Fitting a nanobody to a helix and strand edge on a (2Fe-2S) ferredoxin domain

The target is a (2Fe-2S) ferredoxin domain-containing protein from Actinomycetes. Its site places a helix beside a beta strand and mixes small hydrophobic side chains with polar groups and arginines. A binder has to cover the hydrocarbon and satisfy exposed backbone groups without stranding a charge away from water. All structures and binding effects here come from a prediction model, not from laboratory tests.

Target sequence: MSRRGTGPEEPTLTVCRGCCCGRTEKHPEVDHRAQLSALQATGVRVRVVDCLDACERSNVVVVSPSPAGRDAGARPVWLGGVLDVETTTEVAEWVRAGGPGVADPPGFLDLQVFSPSRRTRAEAEL

Starting nanobody sequence: QVQLQESGGGLVQAGGSLRLSCAASGGTDILLEMAWFRQAPGKAREFAAGIDLVGGTTDYEDSVKGRFTISRDNAKNTMYLQMNSLKPEDTAVYYCAATNTVGLGIARRPREYNYWGKGTQVTVSS

Here is the predicted structure of the unmutated complex.
């Protein structure tokens, strides 16, 4: 009933679901609703936006650090190609452990990390 | 822009039933939760019922539990509130609300919702 785990002291997940992410015709092998449900189940704040302007990398998930993570120097981490249960699970486990600057990302996610353009980063307001 | 349109309000005798509908349009893929709020004359807007659009979990304010049922039809982007055993104290303007940002649990505070309909009047006569 009450909201837990949504305070500013935790990492935040930003997920696109509109322009190219979460689309069955582009990624028919992915259960996009189950992916979103798994990310919500972490209890951290989940924000869904229409587009993150990185369509060649769909599905995109951005992991924003907690205040503690930012104090440690971490910046939002952009993950592309989040297209299977294993990758989704690794993201969920990372944010439960504290996310960027607090917990090391699983090595499995190294292939998903990318650097968006400066404009894309600024427009996401992360 | 997400737009919400309520319908189904009206005048009903105590003990009667009404079904409210809230049709969502415009960029609705970003929505994670929807809820009904109500506002009686001279009172604050208060939570009545809410639904998680991904997992389907529901929550109800104590005074309506067992009498009201919230549901959704994802194919039509429409949320419903079935109101049974209506009482004069249920008289209020009923508002549909939605949000693209969630943590754990159904949000009960109006400020957690960033899209609102214009409301529909429900009047229960004794």
């Amino acid at each position: 009933m009450s909201r837990r785990g949504t305070g500013p002291e935790e990492p935040t997940l930003t997920v696109c679901r509109g322009c190219c992410c979460g689309r069955t015709e582009k990624h028919p092998e992915v259960d996009h609703r189950a992916q979103l449900s798994a990310l919500q189940a972490t209890g951290v704040r989940v924000r869904v936006v229409d587009c993150l302007d990185a369509c060649e990398r769909s599905n995109v998930v951005v992991v924003s650090p907690s205040p503690a993570g930012r104090d440690a120097g971490a910046r939002p981490v952009w993950l592309g190609g989040v297209l299977d249960v294993e990758t989704t699970t690794e993201v969920a486990e990372w944010v439960r452990a504290g996310g960027p600057g607090v917990a090391d990302p699983p090595g499995f996610l190294d292939l998903q990390v990318f650097s968006p353009s400066r404009r894309t980063r600024a427009e996401a307001e992360l | 822009q997400v737009q919400l349109q309520e319908s189904g309000g009206g005048l009903v005798q105590a003990g009667g039933s009404l079904r409210l509908s809230c049709a969502a349009s415009g960029g609705t893929d970003i929505l994670l939760e929807m809820a009904w709020f109500r506002q009686a004359p001279g009172k604050a807007r208060e939570f009545a019922a809410g639904i998680d659009l991904v997992g389907g979990t529901t929550d109800y304010e104590d005074s309506v539990k067992g009498r009201f049922t919230i549901s959704r039809d994802n194919a039509k982007n429409t949320m419903y509130l079935q109101m049974n055993s209506l009482k004069p104290e249920d008289t209020a303007v009923y508002y549909c609300a939605a949000t693209n940002t969630v943590g754990l649990g159904i949000a009960r505070r109006p400020r957690e919702y960033n899209y609102w309909g214009k409301g529909t009047q429900v009047t229960v006569s004794s």

Numbering is sequential along each chain, not by an antibody scheme. At the start, binder N100 and V102 in CDR3 form backbone hydrogen bonds with target strand residues V48 and V46. In CDR1, I30 and L32 supply hydrophobic contacts, while V54 in CDR2 lies against the target helix at L36, S37 and Q40. This sequence is the first lead.

Design 1. Introduced into the current lead, L to V at position 32 produces a predicted gain in binding. In CDR1, leucine touches target L36, V46 and V48, whereas valine reaches only V48. Binder D52 gains a hydrogen bond to target Q40, and binder V54 loses its backbone bond to target R33. The smaller side chain may let the neighboring loops settle more comfortably. V32 is carried forward.

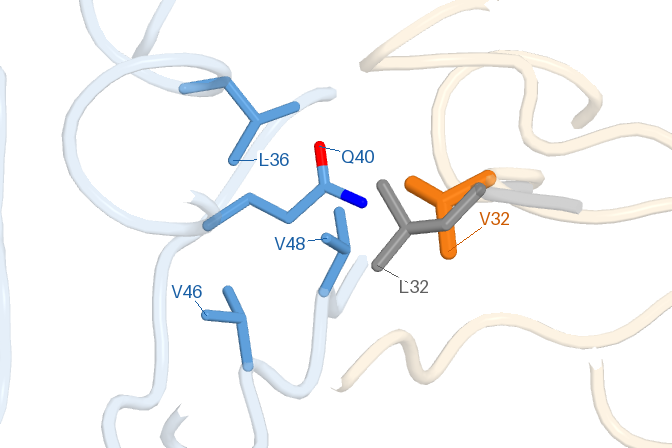
L to V at binder position 32 near target L36, Q40, V46 and V48, with the old side chain gray, the new one orange and target residues blue. Each close-up shows one of several predicted models, with close polar atoms joined by dashes; some don't hold up in repeat predictions, and the text doesn't count them.

Design 2. Predicted binding after E to W at position 33 and V to Q at position 102 is far worse than that of the current lead. Binder E33 in CDR1 has no steady target contact, while V102 rests against target Q40 and pairs with the V46 backbone. The variant cannot be placed reliably on the target. A polar amide may suit position 102 poorly, or tryptophan may disturb CDR1; the two effects cannot be separated. Neither change is kept.

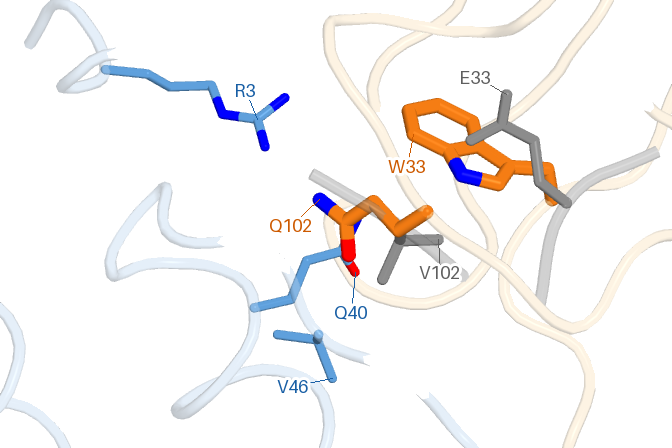
V to Q at binder position 102 and E to W at 33, with target R3, Q40 and V46.

Design 3. With T to W at position 101, affinity is expected to decrease. Threonine in CDR3 lies against target R45, but the tryptophan variant has no dependable modelled arrangement, so contacts cannot explain the loss. The lead keeps T101.

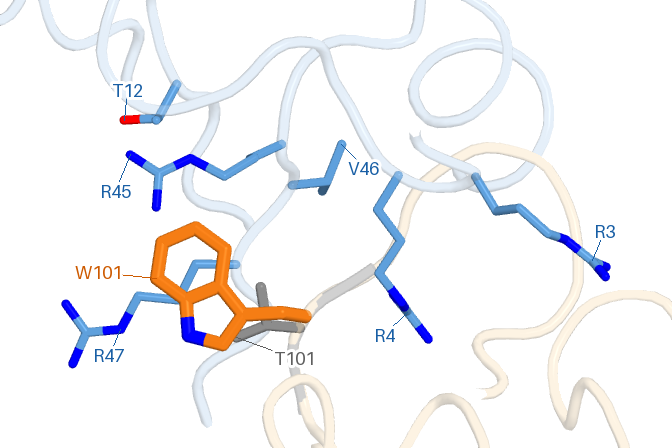
T to W at binder position 101, with target R3, R4, T12, R45, V46 and R47.

Design 4. Introduced together, I to G at position 30 and L to M at position 104 produce a large predicted loss in binding. Binder I30 covers target V48, V49 and D50, and L104 in CDR3 touches target G43. The variant's placement is uncertain. Glycine removes a hydrophobic side chain and loosens the backbone, a plausible cost, but methionine could also contribute. Both changes are dropped.

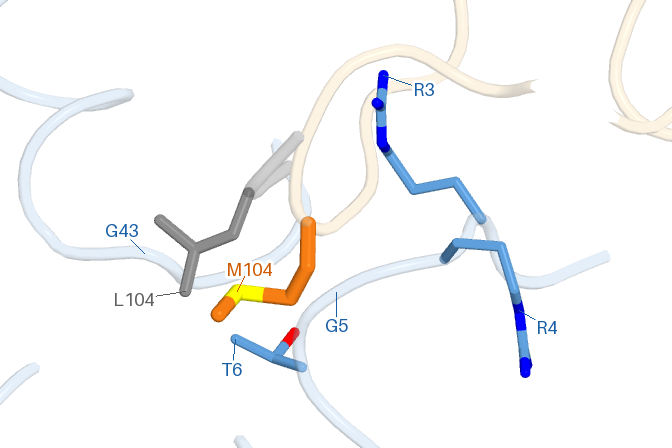
L to M at binder position 104, laid onto the earlier design's pose, with target R3, R4, G5, T6 and G43.

Design 5. Computed binding after V to L at position 102 and R to N at position 109 is better than that of the current lead. Leucine preserves the backbone bond to target V46 and the contact with Q40, and now also nestles against V46. Position 109, also in CDR3, has no steady contact before or after. Binder G103 gains a backbone bond to target Q40, L104 meets Q40, and V54 recovers its bond to target R33. V54 leaves Q40, and binder E112 leaves target R3. Leucine's reach may improve the fit between helix and strand, though this pair does not isolate it. Both changes enter the lead.

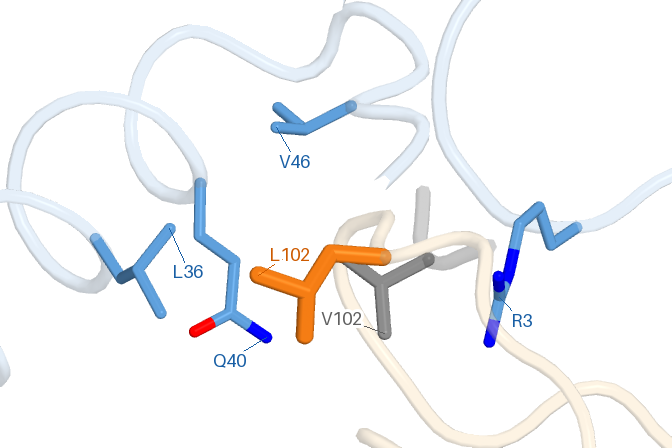
V to L at binder position 102, with target R3, L36, Q40 and V46.

Design 6. With R to E at position 111, predicted affinity stays about the same. Neither side chain at this CDR3 position contacts the target steadily, which probably explains why reversing the charge matters so little. Binder R108 picks up a contact with target M1 without evident benefit. The lead is unchanged.

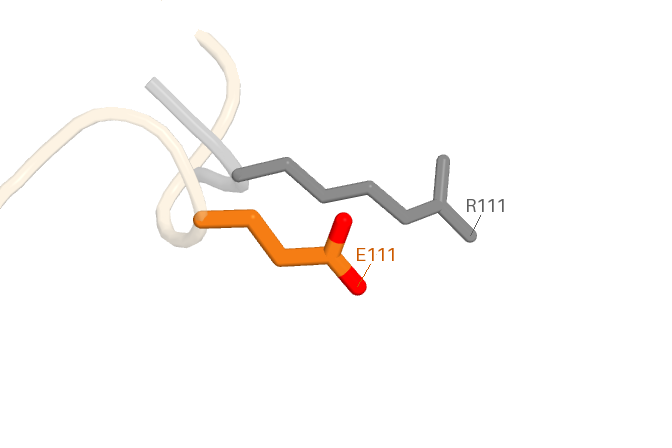
R to E at binder position 111, with no target residue close enough to draw.

Design 7. Introduced into the current lead, T to W at position 101 produces a predicted gain in binding. Threonine touches target R45 and has a backbone hydrogen bond with R3. Tryptophan gives up that bond but spreads across target R4, R45, V46 and R47, and binder E112 gains a salt bridge to R4. A broad aromatic ring suits the flat charged groups and hydrocarbon stems of arginines. The same change fares worse in design 3, so its benefit appears to depend on L102, N109 or both. W101 is carried forward.

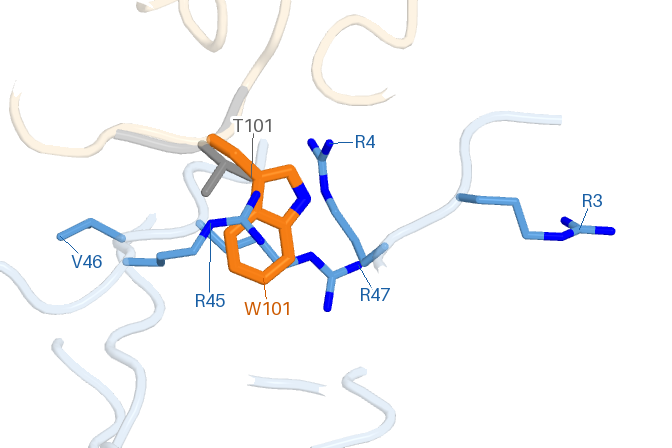
T to W at binder position 101, with target R3, R4, R45, V46 and R47.

Design 8. Modelled binding after R to E at position 111 is on par with that of the current lead. Arginine now grazes target R4, and glutamate makes no steady contact, so the opposite charge finds no lasting partner. R111 stays.

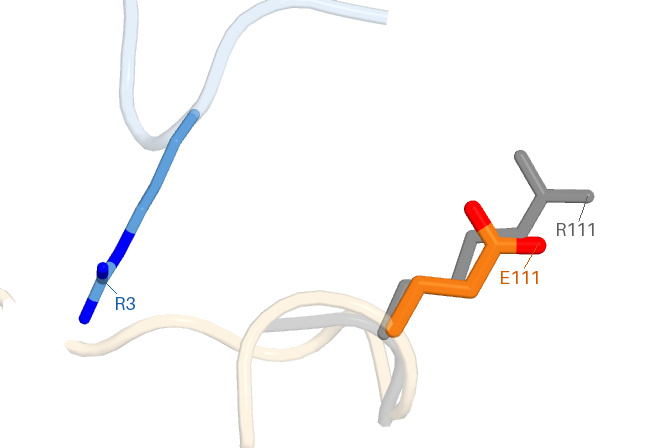
R to E at binder position 111, with target R3.

Design 9. With L to I at position 102, affinity is expected to fall sharply. In the current lead, leucine touches target L36 and Q40. Isoleucine keeps Q40 and the V46 backbone bond and adds side-chain contact with V46 and V48, but loses L36. Branching next to the backbone seems to put its bulk toward the strand at the expense of the helix. L102 stays.

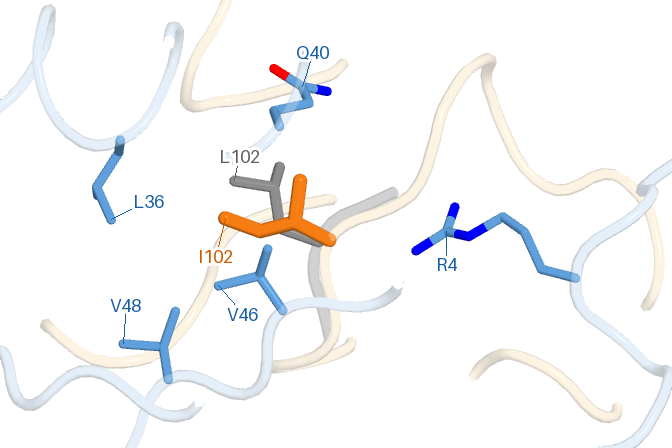
L to I at binder position 102, with target R4, L36, Q40, V46 and V48.

Design 10. Introduced into the current lead, N to D at position 114 produces essentially no net change in predicted binding. Asparagine, late in CDR3, only brushes target S2, and aspartate has no steady partner. So marginal a contact is probably cheap to lose. The change is not kept.

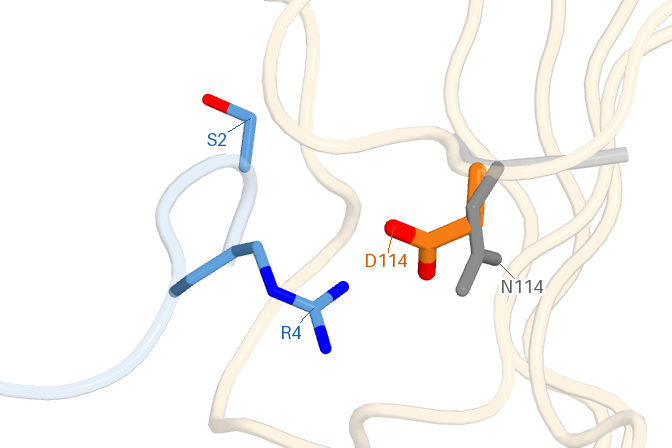
N to D at binder position 114, with target S2 and R4.

Design 11. Predicted binding after L to V at position 102 is worse than that of the current lead. Like isoleucine, valine touches target Q40 and V46 and keeps the backbone bond but misses L36. Binder L104 also loses Q40. New contacts with target R3, from binder A107 and a salt bridge from binder E33, do not compensate. This lone reversal supports leucine's contribution to design 5, and L102 is retained.

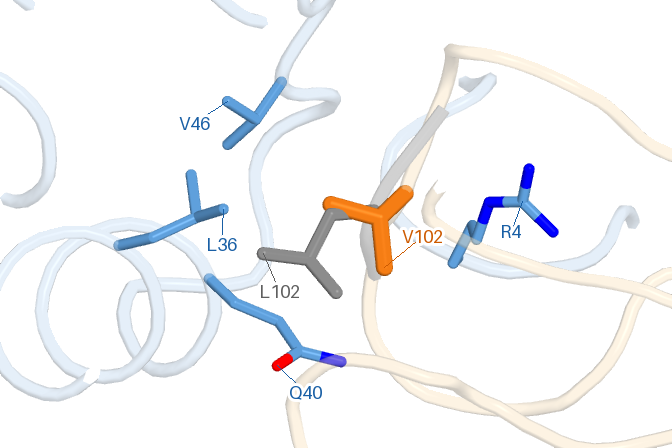
L to V at binder position 102, with target R4, L36, Q40 and V46.

Design 12. With G to Q at position 55 and G to K at position 103, affinity is expected to increase. In CDR2, glycine has no steady contact, whereas glutamine hydrogen-bonds to target S37 on the helix. Lysine keeps the backbone bond that G103 makes with target Q40 and adds no contact. Binder E112 loses its salt bridge to target R4. The new polar bond is a plausible source of the gain, as is stiffening from replacing glycines, but neither change is tested alone. Both are carried forward.

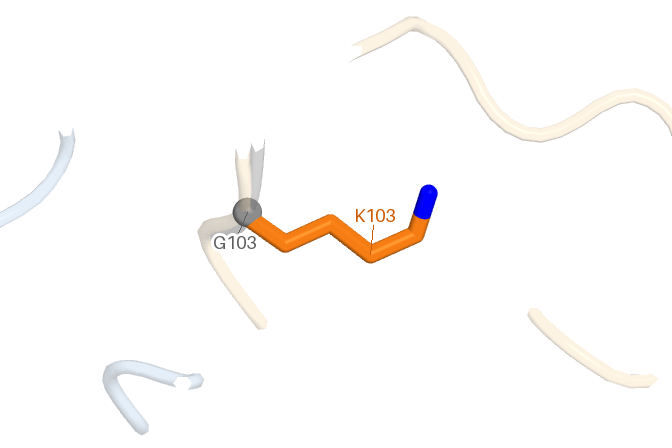
G to K at binder position 103, with no target residue close enough to draw.

Design 13. Introduced into this lead, R to E at position 111 leaves predicted binding about level. Both side chains again lack a steady target contact, so the charge presumably faces solvent. R111 stays.

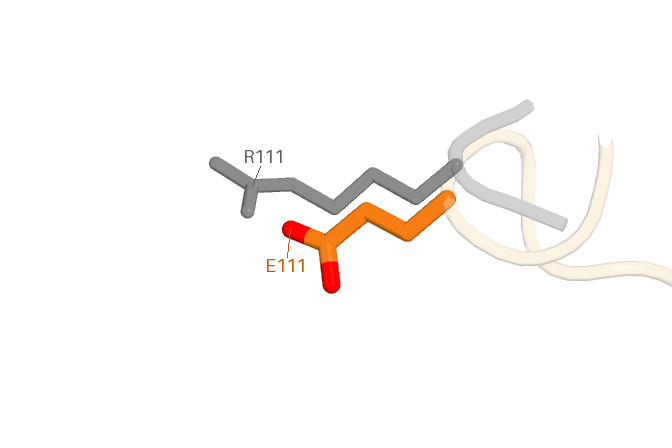
R to E at binder position 111, with no target residue near enough to show.

Design 14. Computed binding after R to E at position 111 and N to D at position 114 is on par with that of the current lead. Neither position engages the target before or after. Even a combined shift toward negative charge brings no evident benefit against this arginine-rich surface, and neither change is kept.

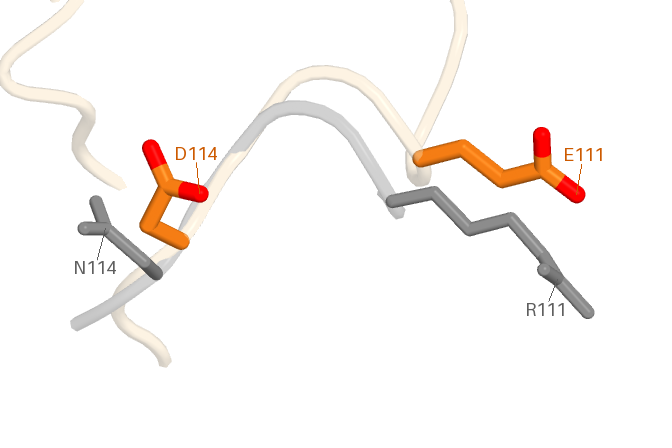
R to E at binder position 111 and N to D at 114, with no target residue close enough to draw.

Design 15. With N to D at position 114 alone, predicted affinity stays put. Neither amide nor carboxylate holds a target contact, consistent with a position outside the interface. N114 stays.

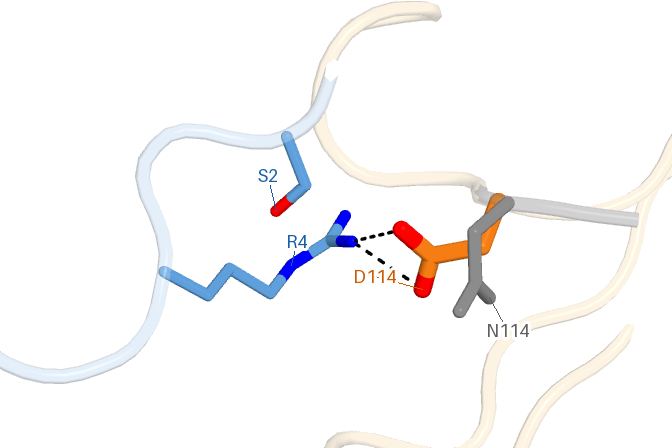
N to D at binder position 114, with target S2 and R4.

Design 16. Introduced into the current lead, L to F at position 102 produces a large predicted loss in binding. Phenylalanine keeps leucine's contacts with target L36, Q40 and V46, including the backbone bond, and adds V48. However, binder Q55 loses its bond to target S37, K103 its bond to Q40, and L104 its contact with G43. A new salt bridge from binder E112 to target R45 does not make up for these. The ring probably crowds the space and displaces its neighbors, so reaching L36 is not sufficient. L102 stays.

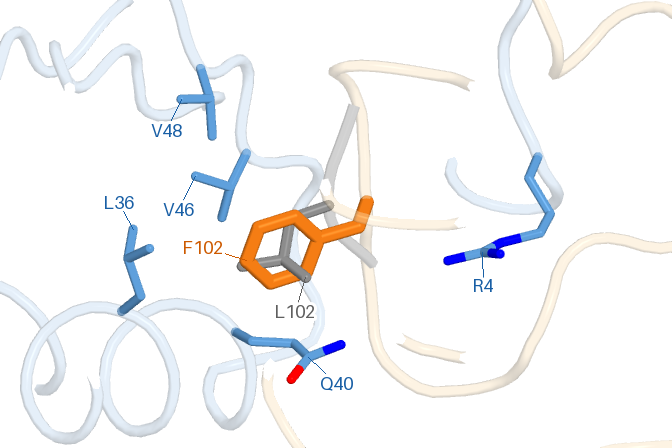
L to F at binder position 102, with target R4, L36, Q40, V46 and V48.

The best design overall is design 12, which carries V32, Q55, W101, L102, K103 and N109. Its interface is modelled with confidence, and its predicted binding is far better than that of the start.

Final sequence: QVQLQESGGGLVQAGGSLRLSCAASGGTDILVEMAWFRQAPGKAREFAAGIDLVQGTTDYEDSVKGRFTISRDNAKNTMYLQMNSLKPEDTAVYYCAATNWLKLGIARNPREYNYWGKGTQVTVSS

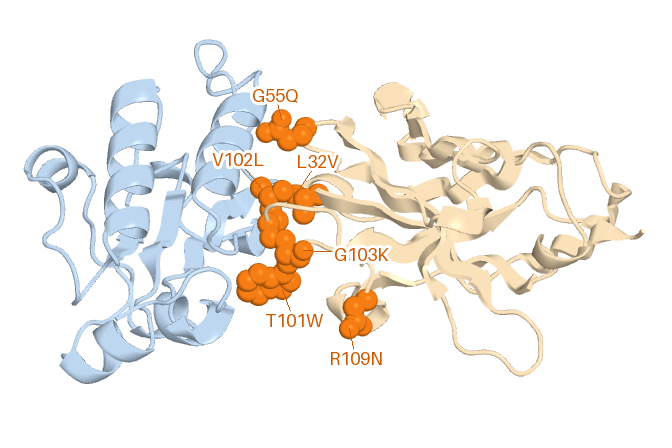
The whole final complex, with the target pale blue, the binder pale orange and side chains that differ from the start as orange spheres.

The predictions favor a binder that pairs its CDR3 backbone with the target strand, through N100 to V48 and L102 to V46. Position 102 is the most demanding of those explored: leucine reaches target L36 without apparent crowding, while valine, isoleucine and phenylalanine all fare worse. With L102 and N109 present, tryptophan at 101 is favored against target R45 and R47. In CDR1, the predictions prefer valine to leucine at 32, beside a hydrophobic I30 that covers target V48 to D50. Along the target helix, the best design offers hydrogen bonds from Q55 to S37 and from D52 and the K103 backbone to Q40, with hydrophobic cover from V54 and L104. The predictions argue against the paired changes W33 with Q102 and G30 with M104, against extra bulk that costs neighboring hydrogen bonds, and against relying on acidic residues at 111 and 114, which find no steady partner.